Designing a minibinder for a C_GCAxxG_C_C family protein

The starting design is an 83-residue minibinder that lays its first helix against a largely helical patch of a C_GCAxxG_C_C family protein from a Clostridiales bacterium.

Target sequence: MNNVGKDVAMEVCCKYFEKDYNCCETVLLAFSELLGMESDIIPRIATPFGGGIHQRRHMCGALTGAIMAIGLRYGRSTPQGDREPVSERTGRIVEKFTEKYGSANCIEVLGFTPDDLEKVKRNKQQLRANICTPLIKQVAEWLWEELE

Starting binder: SPEREARVKDLQLDVDITIHKIRIAQYRISNAEEKLAKMAREGSKDEARRRRLERIRADAKGKKERNKALLVEVKAALAEAKG

Here is the predicted structure of the unmutated complex.
């Protein structure tokens, strides 16, 4: 039962990413649909997070997309709202991500240093297929578990 | 032609995505029904939660039907693009 829903979420992310959505758009869009929280501003608010924030290869877009999806479910609408559900879940995902990939930053996740930005640009499609797609699936799995 | 092939691939992705949206909607229906059944078994009197789950179920049912209709249209567009 639970594995069927998780597999669907991971598959939808792969299809959006293949349709050329960026990693942040992909995760946020897929999970907004899973949560039934579609909106005219989604995935628009995620667009600038692509390529580690506008191709600068800073924080991974899949991770920022997951954090925004946690906000969809558990975020507060006023300063009096409870922050604990968001803080706990965000912390767990960031910890799992950095433990597995060694960094939250796109450049390091891809196996490069900031001096290598031209290499990343030249190899974009291979990096998307070989590193980012499996990573998006892993983030989708962790996110599913946090939102169940 | 490369343009036709690209259009066919894009439409195939739309078909696949629409199928997954139907599966997502069905998952949301089943999950809401399971939670409602659990509340009934436990004799829960949390009427706000019950109404929220019923709204979630109704919303998901509507989305399921809309995406089923969209699937028919996207499949027709794909067939036309294939020629």
């Amino acid at each position: 039962m639970n594995n069927v829903g998780k597999d669907v979420a991971m598959e939808v992310c792969c299809k959006y990413f293949e349709k050329d959505y960026n990693c942040c758009e992909t995760v946020l869009l897929a999970f907004s649909e899973l949560l039934g929280m579609e909106s005219d501003i989604i995935p628009r608010i995620a667009t600038p997070f692509g390529g580690g924030i506008h191709q600068r290869r800073h924080m991974c877009g899949a991770l920022t997309g997951a954090i925004m999806a946690i906000g969809l479910r558990y975020g507060r609408s006023t300063p009096q709202g409870d922050r604990e559900p968001v803080s706990e879940r965000t912390g767990r995902i960031v910890e799992k991500f950095t433990e597995k990939y060694g960094s939250a930053n796109c450049i390091e996740v891809l196996g490069f240093t900031p001096d290598d930005l031209e290499k990343v640009k030249r190899n974009k499609q291979q990096l998307r297929a070989n590193i980012c797609t499996p990573l998006i699936k892993q983030v989708a799995e962790w996110l599913w578990e946090e939102l169940e | 032609s490369p343009e036709r092939e690209a259009r066919v691939k894009d439409l195939q992705l739309d078909v696949d995505i629409t199928i997954h949206k139907i599966r997502i909607a069905q998952y949301r229906i089943s999950n809401a029904e399971e939670k409602l059944a659990k509340m009934a078994r436990e004799g829960s009197k949390d009427e706000a939660r019950r109404r929220r789950l019923e709204r979630i179920r109704a919303d998901a049912k509507g989305k399921k039907e809309r995406n089923k209709a969209l699937l028919v249209e996207v499949k027709a567009a794909l067939a036309e693009a294939k020629g």

The binder's D10, D14 and D16 form salt bridges with the target's K15 and K19, while its L13, I17, H20, I24 and Y27 pack along the patch. Its K21 and R23 pair with target E33 and E11. All structures and outcomes here are computed, so experiments might show something different.

Problem: Binder H20 packs against target E11 and V12. What does H20->L do?

Solution: The variant is predicted to bind far more tightly and becomes the best design so far. Leucine keeps the same partners, but probably suits V12 and the hydrocarbon stem of E11 better than a polar ring does.

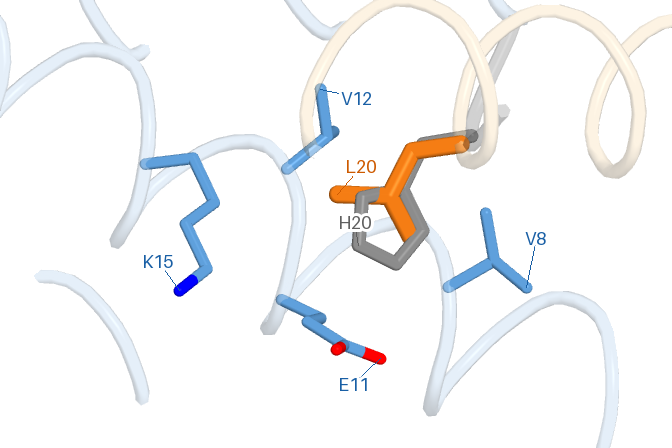
H20->L beside target V8, E11, V12 and K15, with the old side chain gray, the new one orange and the target's residues blue. In every panel, a dashed line is a polar contact in that particular model; the text follows the consensus of the predictions, so the two can differ.

Problem: Binder L13 rests on target E18 and K19, and binder D14 pairs with that lysine. How does L13->K/D14->Q fare?

Solution: Predicted affinity decreases sharply. K13 only grazes the target, Q14 makes no lasting contact, and binder D16 and I17 stop packing on target K15, although binder I24 gains target V12. Lost packing and lost charge pairing may both contribute.

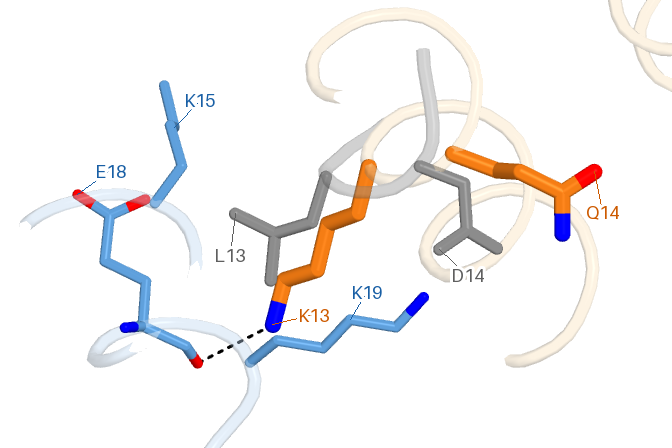
L13->K/D14->Q with target K15, E18 and K19.

Problem: On the binder's second helix, K63 forms a salt bridge with target E38. What follows from K63->Q?

Solution: Predicted binding is about the same, and K63 stays. Glutamine hydrogen-bonds to the backbone of target E33 while binder R66 takes over the bridge to E38, which may offset the loss.

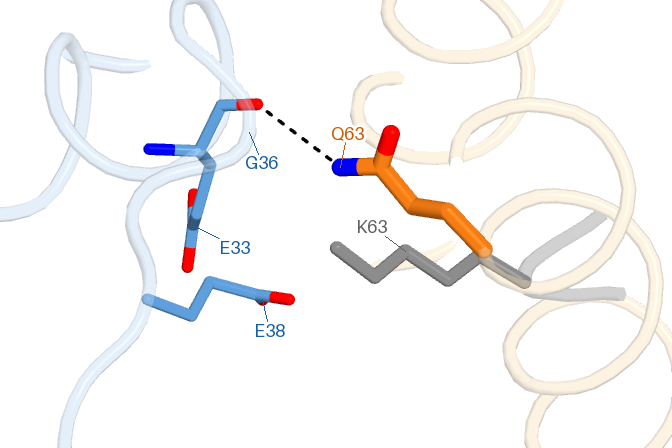
K63->Q with target E33, G36 and E38.

Problem: Binder I24 packs on target V8 and L34, and binder R28 brushes target residues 33 to 36. What about I24->R/R28->T?

Solution: This variant is far less likely to bind, by the model, which cannot place it with confidence. A charge among hydrophobic side chains is a plausible cause, but the two mutations are not separated.

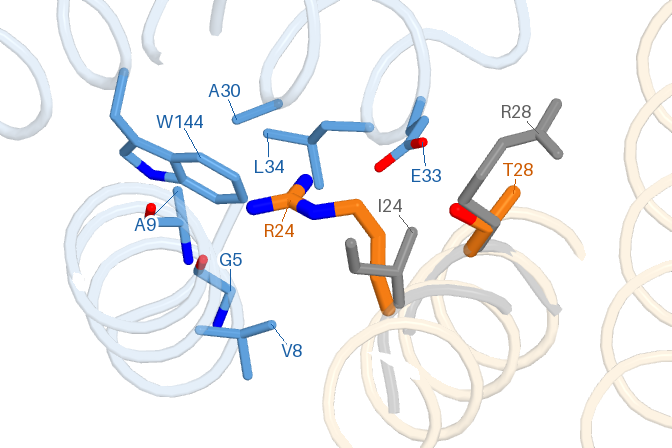
I24->R/R28->T laid onto the earlier design's pose, near target V8, E33, L34 and W144.

Problem: Binder D16 both packs against target K15 and pairs with its charge. How does D16->L compare?

Solution: It is predicted to bind worse. Leucine keeps the packing but loses the salt bridge, suggesting that charge matters here.

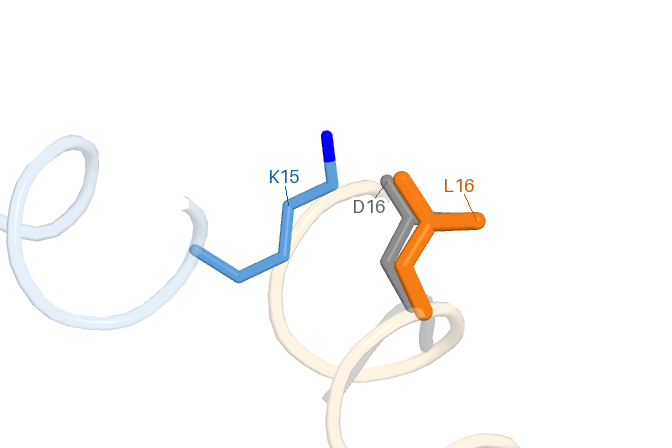
D16->L beside target K15.

Problem: Binder I17 lies against target K15 and Y16, and binder L20 against target E11 and V12. What comes of I17->K/L20->M?

Solution: The pair is predicted to diminish binding greatly, and no reliable pose emerges. The new lysine may be repelled by the target's nearby lysines, though methionine could share the blame.

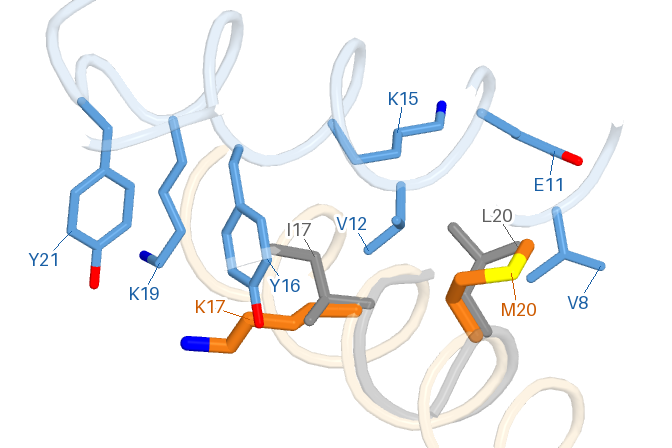
I17->K/L20->M overlaid on the earlier design's pose, with target V12, K15, Y16 and K19.

Problem: Binder D14 forms a salt bridge with target K19. What happens with D14->H?

Solution: Predicted affinity decreases. Histidine finds no steady partner, so the lost bridge is the likely cost.

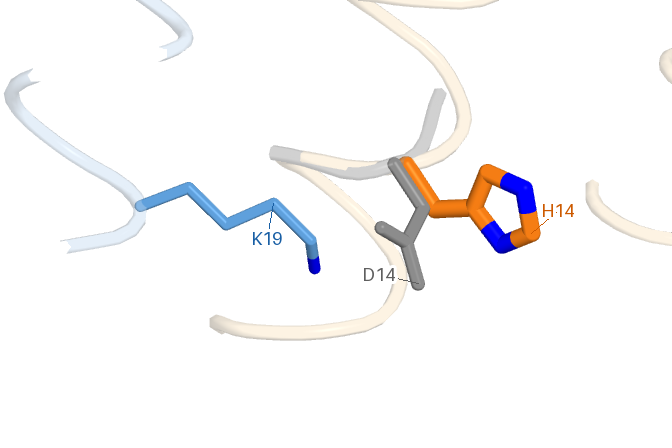
D14->H beside target K19.

Problem: Binder E5, early in the first helix, has no steady contact with the target. Does E5->Q matter?

Solution: Predicted binding is essentially unchanged, and E5 is kept. Glutamine also stays clear of the target, which probably explains the indifference.

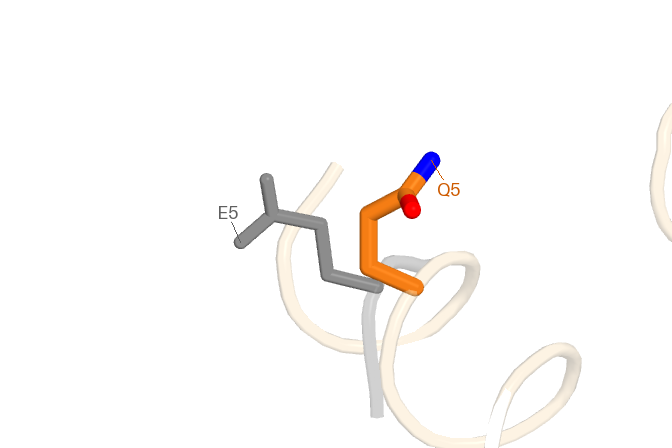
E5->Q, with no target residue close enough to draw.

Problem: Binder I17 packs on target K15 and Y16. What is the effect of I17->S?

Solution: The variant is predicted to bind far more weakly. Small, polar serine only skims Y16, apparently giving up isoleucine's hydrophobic packing.

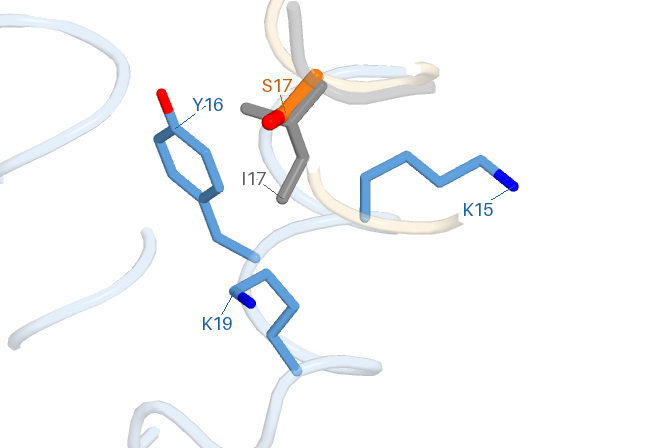
I17->S with target K15, Y16 and K19.

Problem: How does I17->Y, an aromatic ring in the binder's spot against target K15 and Y16, perform?

Solution: It is predicted to bind much worse, with no trustworthy placement on the target. The ring may be too bulky for the space.

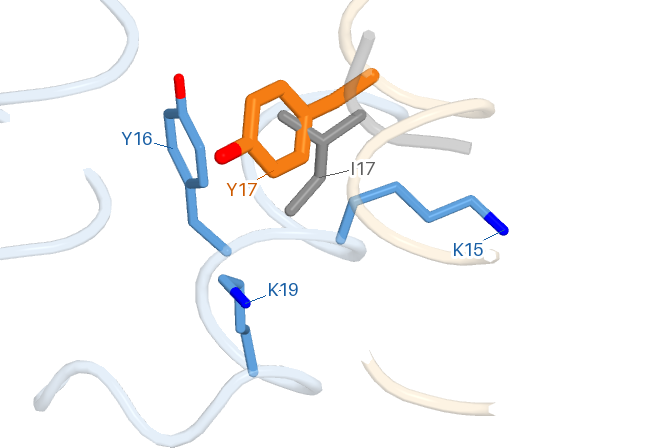
I17->Y near target K15, Y16 and K19.

Problem: And what of I17->W, at the same contact with target K15 and Y16?

Solution: Predicted affinity again decreases steeply, and the pose is uncertain. Hydrophobicity alone seems insufficient if the shape does not fit.

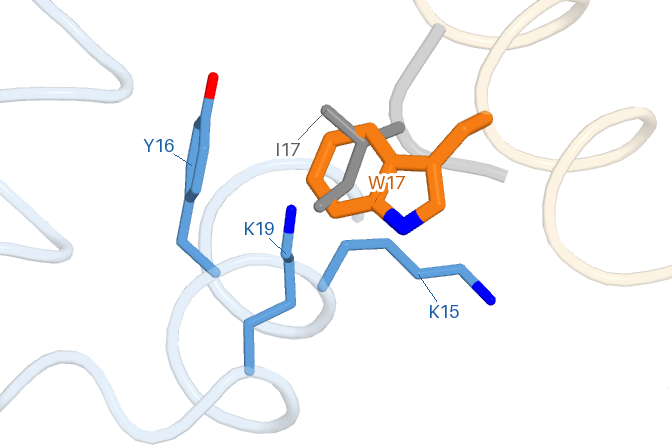
I17->W alongside target K15, Y16 and K19.

Problem: Binder R28 makes only glancing contact with target E33, L34, L35 and G36. What does R28->Q change?

Solution: The variant is predicted to bind more weakly, even though glutamine hydrogen-bonds to the backbone of E33 and L34. The contacts do not explain this result.

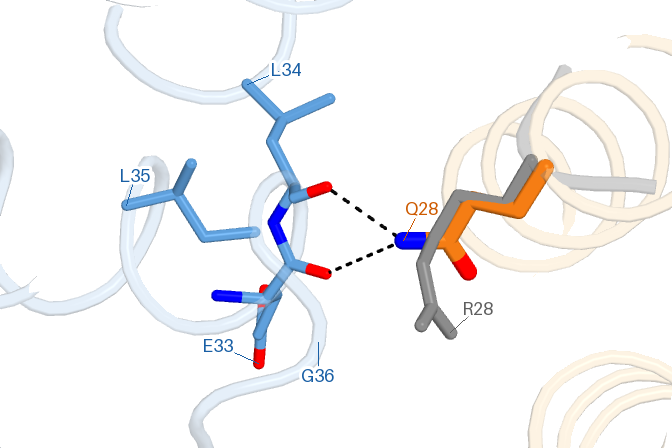
R28->Q with target E33, L34, L35 and G36.

Problem: I17->A puts a methyl group where the binder's isoleucine meets target K15 and Y16. How does it do?

Solution: By the model, it is much less likely to bind, and no dependable pose is found. Alanine is nonpolar but probably too short to preserve the packing.

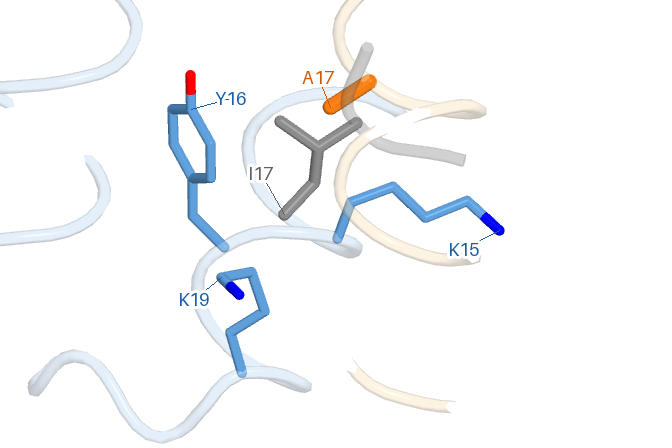
I17->A beside target K15, Y16 and K19.

Problem: Binder I24 sits on target V8 and L34, while A77, in the binder's second helix, has no steady target contact. What results from I24->F/A77->E?

Solution: The pair is predicted to boost binding, and both mutations carry forward in the best design so far. F24 keeps V8 and L34 and adds target G5 and W144. Binder L13 also gains target K15, and binder Y27 gains target V4. E77 stays off the interface, so the ring's broader packing is a plausible explanation, though neither mutation is tested alone.

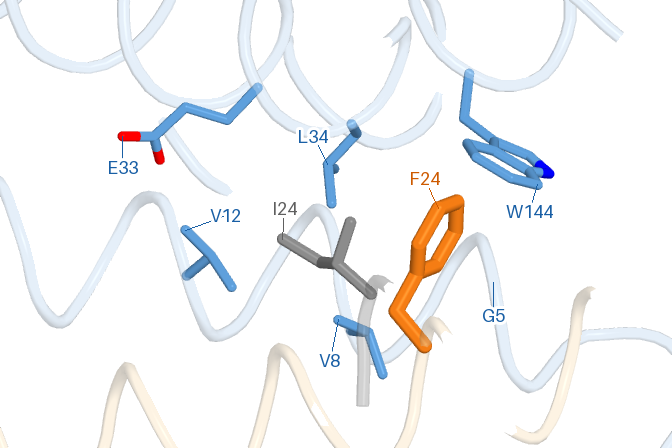
I24->F with target G5, V8, L34 and W144.

Problem: Binder L20 now packs on target V8, E11 and V12. Where does L20->Q lead?

Solution: It is predicted to bind worse. Glutamine keeps E11 and V12 but loses V8, and its polar amide probably suits this valine-lined surface poorly.

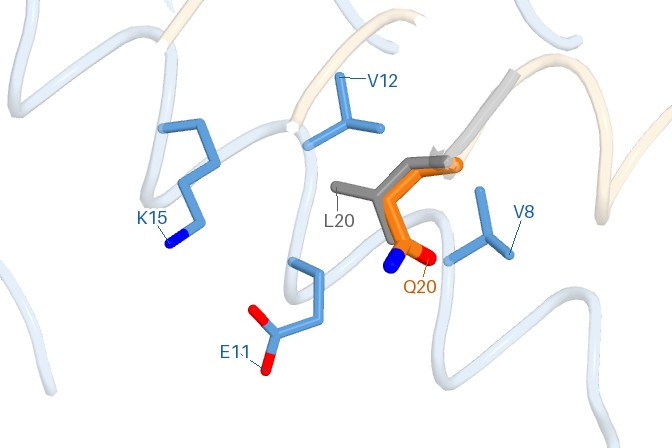
L20->Q with target V8, E11, V12 and K15.

Problem: What if L20->F sets a ring where the binder's leucine meets target V8, E11 and V12?

Solution: Predicted affinity decreases greatly. Phenylalanine keeps those partners, but binder Y27 loses its packing on target W144. The larger side chain may shift how the helix sits.

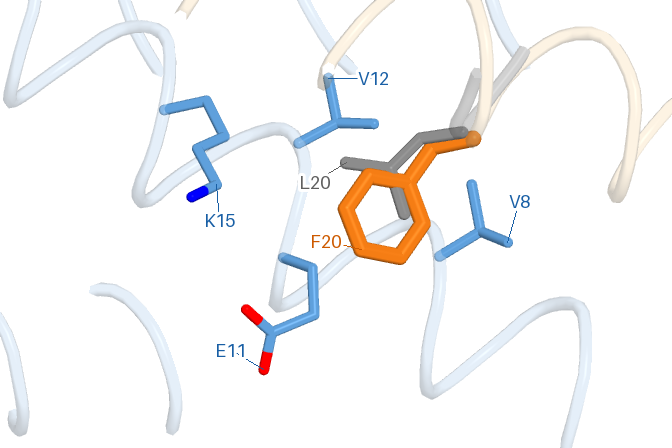
L20->F near target V8, E11, V12 and K15.

Problem: I17->D places an acid where the binder's isoleucine packs on target K15 and Y16. What is the result?

Solution: The mutation is predicted to diminish binding severely, leaving no confident model of the complex. Despite the target lysines nearby, this position appears to need nonpolar packing more than an opposite charge.

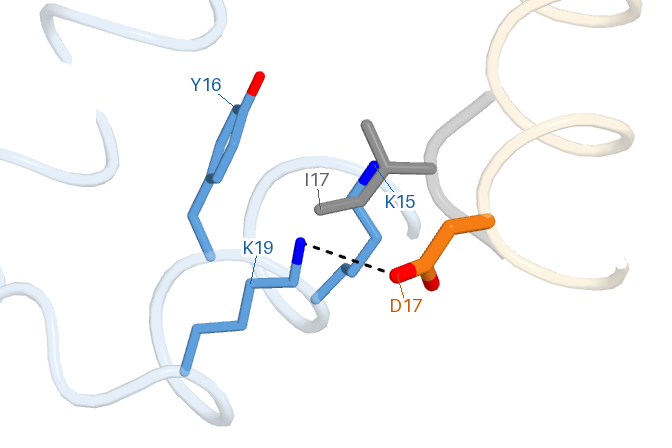
I17->D with target K15, Y16 and K19.

Problem: How does L20->V, a shorter branched side chain at the binder's contact with target V8, E11 and V12, compare?

Solution: The variant is predicted to bind far more weakly. Valine keeps the same partners, while binder I17 gains target K19 and binder L13 loses target K15. These shifts hardly explain so large a drop, though valine's shorter reach and lower helix propensity may contribute.

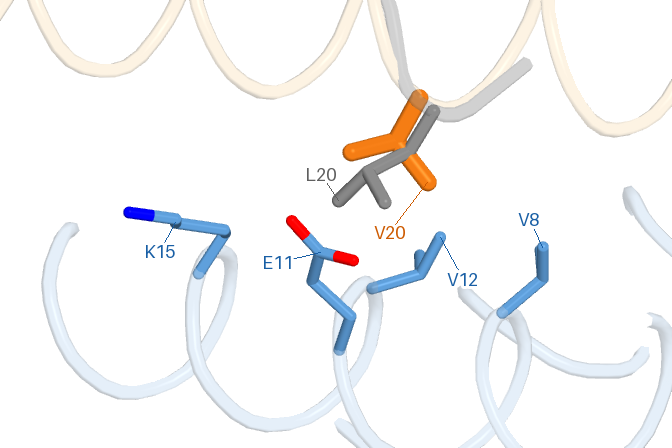
L20->V beside target V8, E11, V12 and K15.

The best design overall carries H20->L/I24->F/A77->E. It has a confidently modelled interface and is predicted to bind far better than the starting design.

Final binder: SPEREARVKDLQLDVDITILKIRFAQYRISNAEEKLAKMAREGSKDEARRRRLERIRADAKGKKERNKALLVEVKAELAEAKG

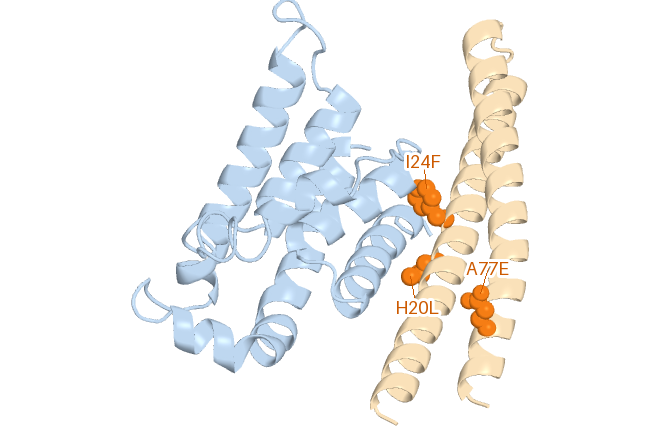
The whole final complex, with the target pale blue, the binder pale orange and the side chains that differ from the start as orange spheres.

For this target, the predictions favor a helix with a closely fitted hydrophobic stripe. Binder position 17 wants isoleucine against target K15 and Y16, since smaller, aromatic and acidic replacements all fare much worse. Position 20 wants leucine against target V8, E11 and V12, ahead of polar side chains and of both valine and phenylalanine. Position 24 accommodates phenylalanine among target G5, V8, L34 and W144, although its predicted gain comes paired with A77->E. Binder L13 and Y27 extend the stripe at either end.

Around that stripe, the predictions favor keeping the binder's D14 and D16 as acidic partners for target K19 and K15, and its R28 over glutamine. Binder D10, K21 and R23 retain their salt bridges but are untested, while positions 5 and 63 tolerate glutamine. The changes to avoid are putting charge into the stripe, removing the acids that face the target's lysines, and assuming that any hydrophobic side chain can stand in for another.